Nanobody variants against ribosomal protein bS16

The target is small ribosomal subunit protein bS16 from the Parcubacteria group.

Target sequence: MLTIRLQRVGRANDPNFRVVVVESKRAPRSGSFIEVLGSYNPRGKRTIQLKENRIRHWISHGAQTSATVHNLLVDAKIIEGKKRPV

Starting nanobody (VHH), numbered sequentially along the chain: QVQLVESGGGLAKPGGSLRLSCVATGTISMIFNMGWYRQAPGKDRELVAEIFLFGFTNYADSVKGRFTISRDDAKNAVYLQMSDLKSEDTAVYYCNIVMLNRDGDELSLVSYWGQGTRVTVSS

A model of the two together, with the target as the first chain:
Amino acid sequence: MLTIRLQRVGRANDPNFRVVVVESKRAPRSGSFIEVLGSYNPRGKRTIQLKENRIRHWISHGAQTSATVHNLLVDAKIIEGKKRPV
Amino acid sequence: QVQLVESGGGLAKPGGSLRLSCVATGTISMIFNMGWYRQAPGKDRELVAEIFLFGFTNYADSVKGRFTISRDDAKNAVYLQMSDLKSEDTAVYYCNIVMLNRDGDELSLVSYWGQGTRVTVSS
């Protein structure tokens, strides 16, 4: 099962986040992903980038989204739907 | 339009406690960061604590072990539990959030600030 989720990367006191598509597993491996679909930098420049066409591609092929990613995509107007509880 | 409403400031004695609250109102989208900054008279505004998605936190060294930040995403709120207060904690405390914004085809992160709430710690 394919899942689109946020992945924390970077140093312990300087976190950055990526939106990634991964194969769902009982204990996901650190750093294991199929494709990077976006990034979020909460400090410094405070930037966000989402690869909308790549995200839509994976969703159209049955990828599931975490609640946080679902809500992000709804707020970013990439998908429609009601927000999920987090 | 987004507004931040801060509360919980006031007067405390050394060793005392206060709990600051900040609620975001208006058209709210995904909030990435929430945090508290403070500014004492004659000093620059400084980070006190911030909280990210998934509960990661960052604290100023001067408040580690005494202050605790938390967020409630259902209420779009951030809290600062302040314990073992010291005179050096006297400042105006400002709430800050970093929120997703979409303007046409552009995604960006936009920062919003509260009006500030005064905390005074005096013997």

All structures and binding effects here are computed predictions, not laboratory measurements.

Predicted affinity (M30H): about level with the starting design, which remains the current lead. In the binder's CDR1, M30 rests against target N71 and L72 and makes a backbone hydrogen bond to D75. Histidine keeps these contacts and adds packing and another hydrogen bond to D75. Binder S29 and F56 lose touch with target D75 and F17, respectively, which may offset the gain.

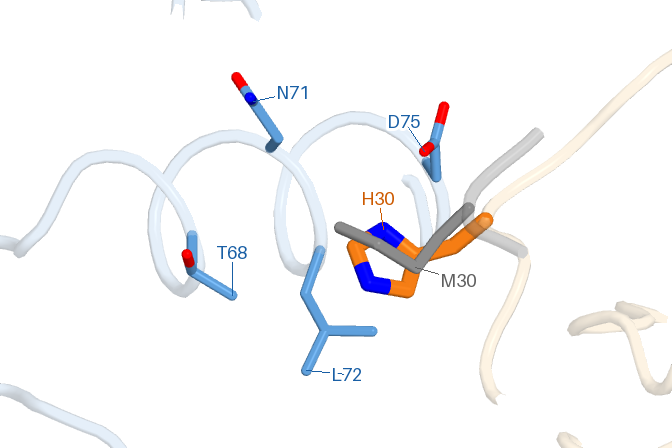
M30H, with the old side chain in gray, the new one in orange, and target T68, N71, L72 and D75 in blue. Throughout, dashed lines are the polar contacts of just the one model drawn; a bond that most other predictions lack is treated as absent in the text.

One would expect the S29G variant to bind more weakly than the current lead. S29 in CDR1 lies against target D75, and with glycine there is no reliable placement of the binder. Added loop flexibility is a possible cause, but there are no new contacts to judge by.

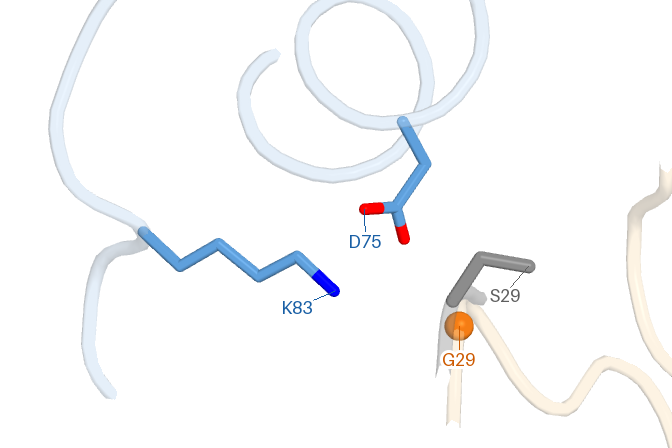
S29G beside target D75 and K83.

The F32Y change is predicted to hurt binding severely. F32 in CDR1 sits among target Y40, I48 and L72, and the tyrosine variant cannot be positioned with confidence. The only addition is a hydroxyl, which suggests that this hydrophobic patch is particular about shape or polarity.

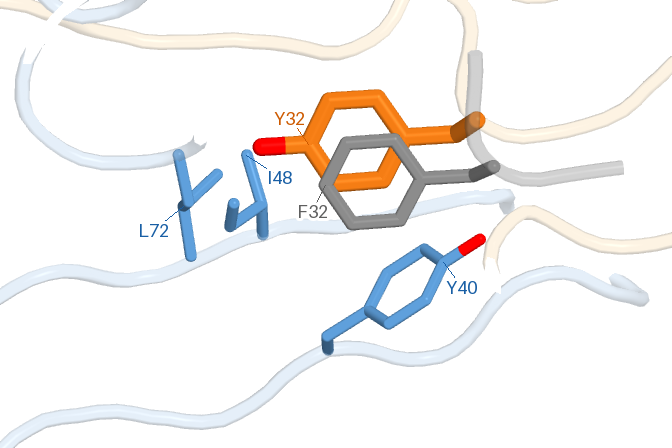
F32Y among target Y40, I48 and L72.

Predicted affinity (L100R): a steep decline from the current lead. L100 in CDR3 contacts target I48, D75 and A76. Arginine might seem a partner for the acidic D75, but it leaves the binding mode uncertain. A long, charged side chain probably fits poorly where leucine sits.

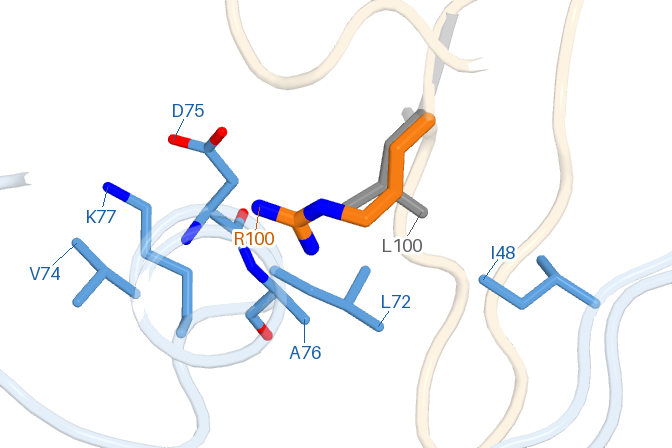
L100R laid onto the earlier design's pose, near target I48, L72, D75 and A76.

The F32I variant would be expected to bind far more weakly than the current lead. Isoleucine keeps this CDR1 position hydrophobic, yet no dependable complex emerges. A shorter, branched side chain may be unable to span target Y40, I48 and L72 as the flat ring does.

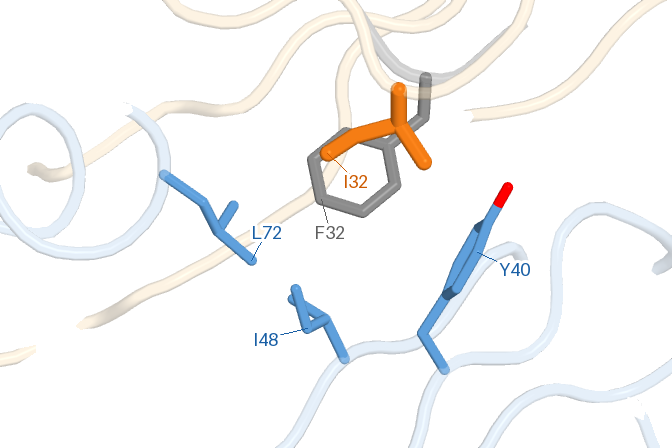
F32I with target Y40, I48 and L72.

The M30F change greatly helps predicted binding and is carried forward in the current lead. Phenylalanine retains methionine's contacts with target N71 and L72 and the backbone hydrogen bond to D75, and also packs against T68 and D75. The broad, nonpolar ring seems to cover this helical surface more fully.

Elsewhere, binder Y37 gains a hydrogen bond to target R46, binder L53 meets target F17, and binder F56 trades target F17 for A12. Binder S29 eases away from target D75. These adjustments may also contribute.

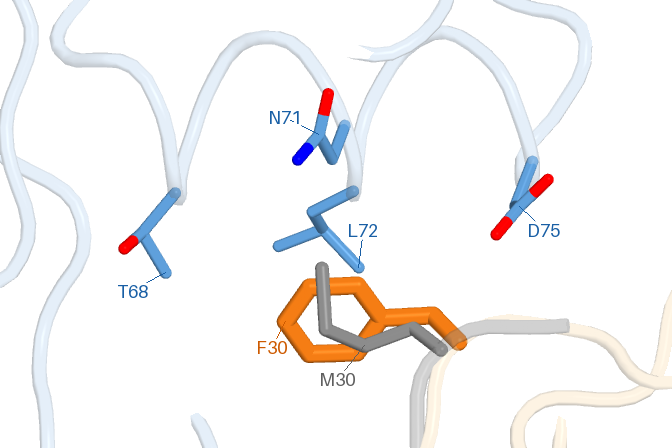
M30F against target T68, N71, L72 and D75.

Modelled affinity (L100F): a large drop from the current lead. Leucine's CDR3 contacts with target I48, D75 and A76 give way to an unresolved interface. Since both phenylalanine and arginine fare badly, the site may have little room for anything larger than leucine.

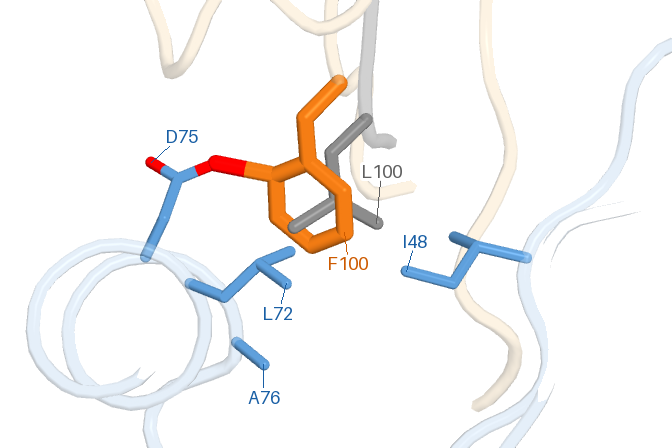
L100F near target I48, L72, D75 and A76.

One would expect the F32L variant to hold the target less tightly than the current lead. Leucine still touches target Y40 but no longer reaches I48 or L72. Binder L107 picks up target I48, while binder F56 and S111 lose their respective contacts with target A12 and R46. Taken with tyrosine and isoleucine, this points to a site shaped for a plain phenyl ring.

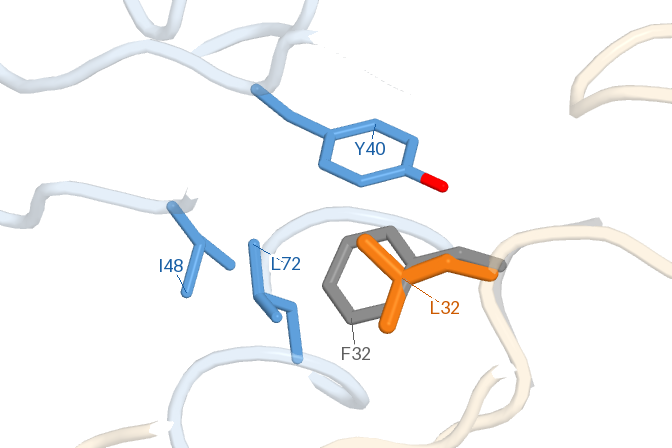
F32L alongside target Y40, I48 and L72.

The F30Y change sharply weakens computed binding. Tyrosine preserves the CDR1 contacts with target N71, L72 and D75, including the backbone hydrogen bond, but loses T68. The hydroxyl may keep the ring from settling near T68, although the visible difference is small for so large an effect.

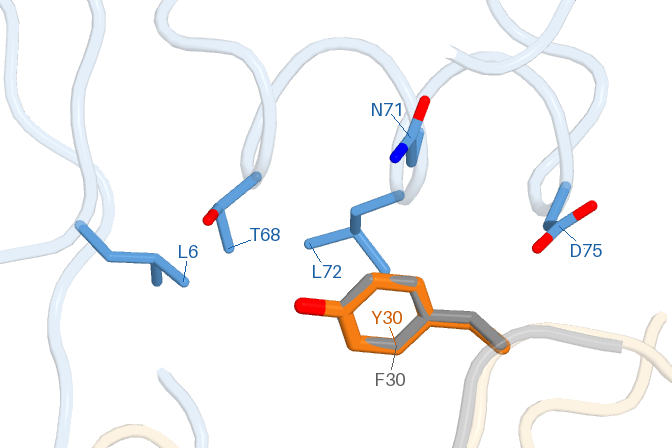
F30Y with target L6, T68, N71, L72 and D75.

Predicted affinity (R102L): far below the current lead. R102 in CDR3 forms a salt bridge with target E52 and a hydrogen bond to the backbone of A76. Leucine's side chain can make neither, and the variant has no trustworthy pose. These polar links probably anchor the loop.

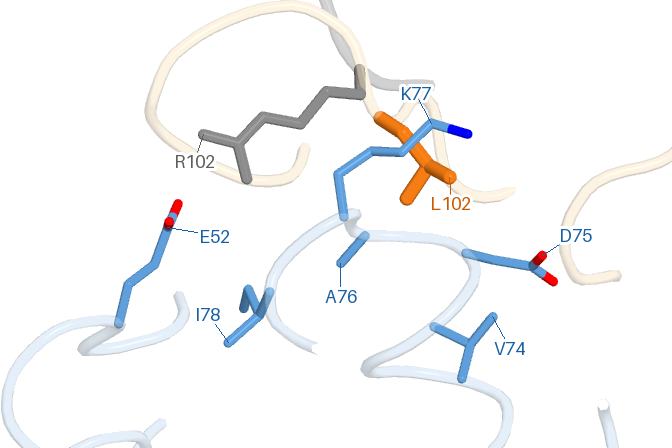
R102L laid onto the earlier design's pose, near target E52, A76 and K77.

The E50Q variant is expected to bind much more weakly than the current lead. E50 in CDR2 makes a salt bridge with target R43, whereas glutamine only grazes it. Binder F56 also leaves target A12, and binder N96 loses a hydrogen bond to target R46. Glutamine is close to glutamate in size, so the missing charge is the likely cause.

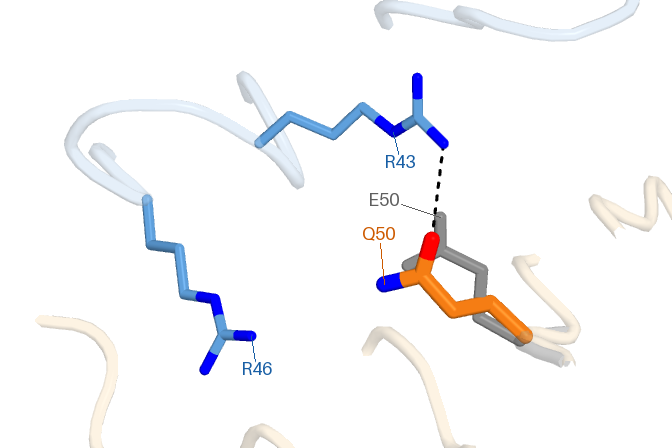
E50Q beside target R43 and R46.

The S29Y change is predicted to hurt binding badly. In the current lead, this CDR1 serine only brushes target D75. Tyrosine instead meets target P15, and the binder shifts. Binder N33 and Y37 lose their hydrogen bonds to target Y40 and R46, and binder L53 leaves target F17. With glycine also unfavorable, serine may matter more for loop shape than for direct contact.

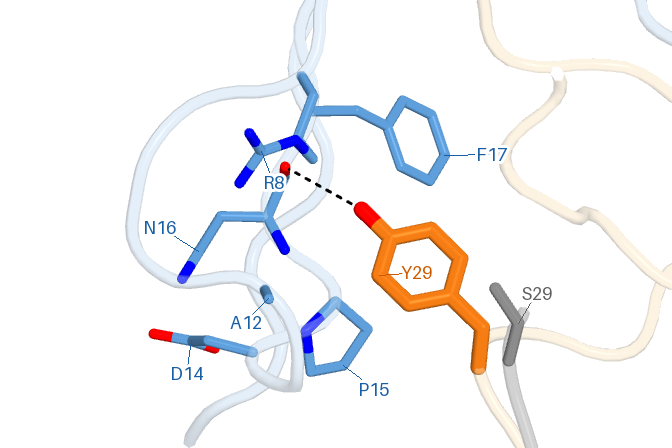
S29Y, with the old binder laid onto the new pose, near target A12, P15 and F17.

Computed affinity (S111D): an improvement, so S111D joins M30F in the current lead. In CDR3, serine's hydrogen bond to target R46 becomes a salt bridge. Binder Y37 and N96 give up their own hydrogen bonds to that arginine, binder F52 leaves target R43, and binder F56 regains target F17. Pairing the arginine with an opposite charge appears to outweigh the losses.

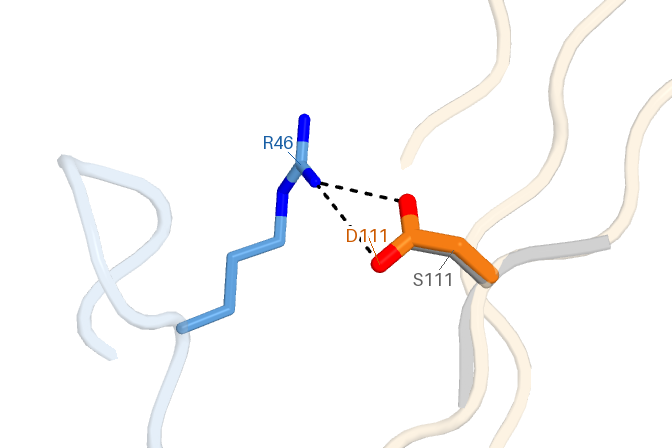
S111D next to target R46.

One would expect weaker binding from the L109E variant than from the current lead. L109 in CDR3 lies across target Y40, R46, T47 and I48. Glutamate keeps these neighbors and adds a hydrogen bond to the I48 backbone. Stripping water from a carboxylate beside Y40 and I48 probably costs more than that bond returns.

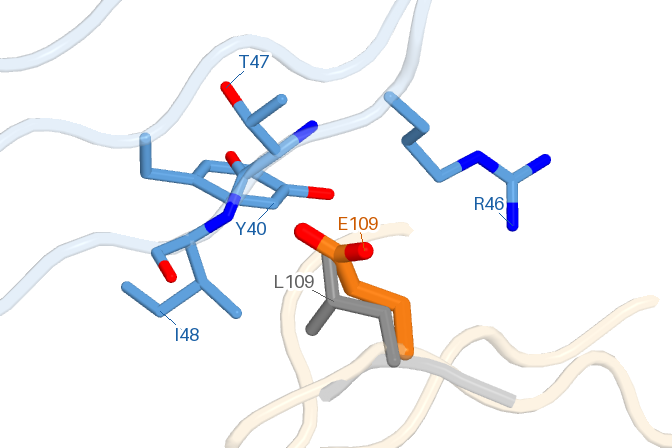
L109E against target Y40, R46, T47 and I48.

The L53Y change does considerable harm to modelled binding. L53 in CDR2 touches target F17, while tyrosine reaches to L6 and T68 instead. Binder F30 loses target N71, and binder F56 exchanges target A12 and F17 for P15. The larger ring seems to disturb the binder's other aromatic contacts.

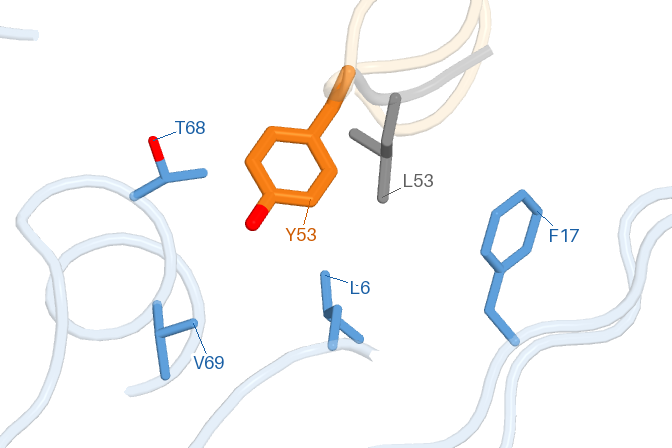
L53Y among target L6, F17, T68 and V69.

Predicted affinity (F54L): no clear departure from the current lead, which keeps F54. Leucine at this CDR2 position holds target L6 and F17 but not T68. Binder L53 gains target L6, and binder F56 loses target A12. Hydrophobic cover of these strand residues may be enough, with or without a ring.

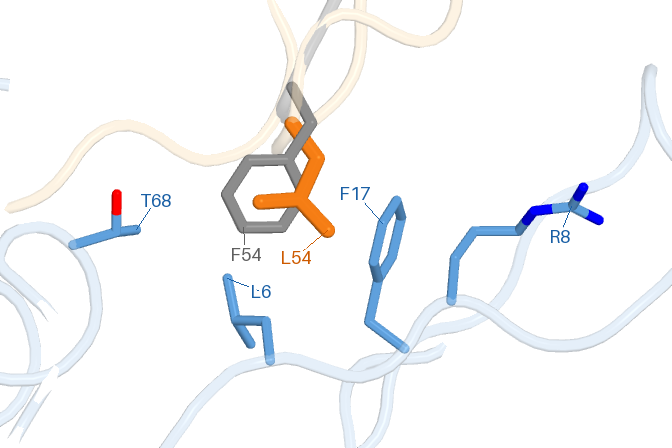
F54L near target L6, R8, F17 and T68.

The F56M variant would be expected to bind less tightly than the current lead. F56 in CDR2 lies against target R8, A12 and F17, and methionine swaps A12 for P15. Binder N33 gains a hydrogen bond to the target P42 backbone, and binder F52 regains target R43. These gains apparently cannot replace a flat ring beside an arginine and another aromatic group.

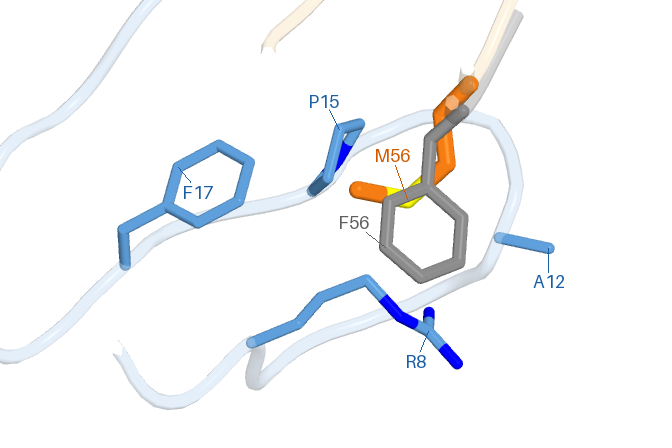
F56M with target R8, A12, P15 and F17.

The F30Y change, now made with D111 present, hurts predicted binding. Tyrosine again retains target N71, L72 and D75 and loses T68. The decline is less severe than before, but its recurrence supports the idea that the hydroxyl suits this site poorly.

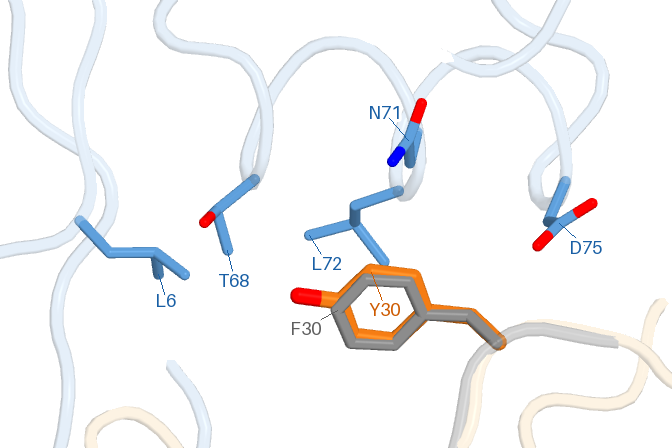
F30Y alongside target L6, T68, N71, L72 and D75.

Modelled affinity (N96Q): essentially unchanged, and the current lead keeps N96. Both asparagine and glutamine at this CDR3 position make only glancing contact with target R46, so the longer amide seems to add nothing.

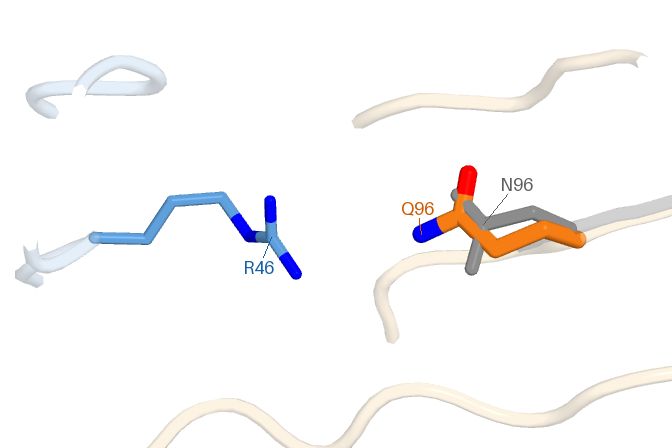
N96Q beside target R46.

The best design overall is M30F/S111D. It is predicted to bind far better than the starting nanobody, and its interface is modelled with confidence.

Final sequence: QVQLVESGGGLAKPGGSLRLSCVATGTISFIFNMGWYRQAPGKDRELVAEIFLFGFTNYADSVKGRFTISRDDAKNAVYLQMSDLKSEDTAVYYCNIVMLNRDGDELSLVDYWGQGTRVTVSS

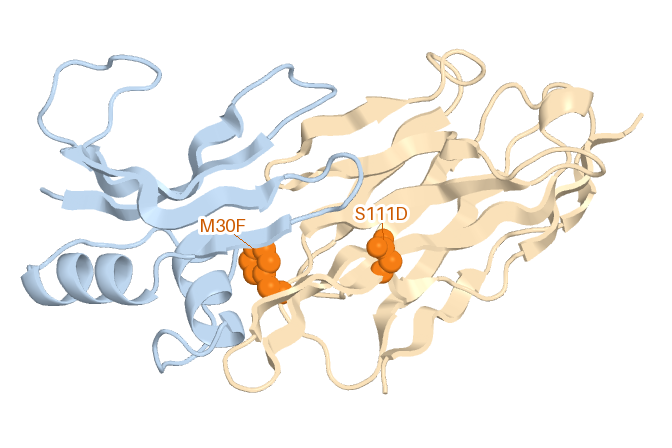
The final complex, with the target in pale blue, the binder in pale orange, and the M30F and S111D side chains as orange spheres.

For this target, the predictions favor closely fitted hydrophobic side chains supported by charge pairs. In CDR1, phenylalanine is the best residue tried both at position 30, against target T68, N71, L72 and D75, and at position 32, against target Y40, I48 and L72. In CDR3, leucines at 100 and 109 cover target I48 and its neighbors. In CDR2, the surface around target F17 favors leucine at 53 and phenylalanine at 56, while 54 accepts either.

The favored charges are binder R102 opposite target E52 and binder D111 opposite target R46. Binder E50 is also worth keeping, although its earlier salt bridge to target R43 is not among the final contacts.

The predictions argue against adding a hydroxyl at binder position 30 or 32, replacing the ring at 32 or 56, enlarging 53 or 100, placing an acid at 109, removing the charge at 50 or 102, and exchanging S29 for glycine or tyrosine. An extra hydrogen bond does not by itself ensure better predicted binding.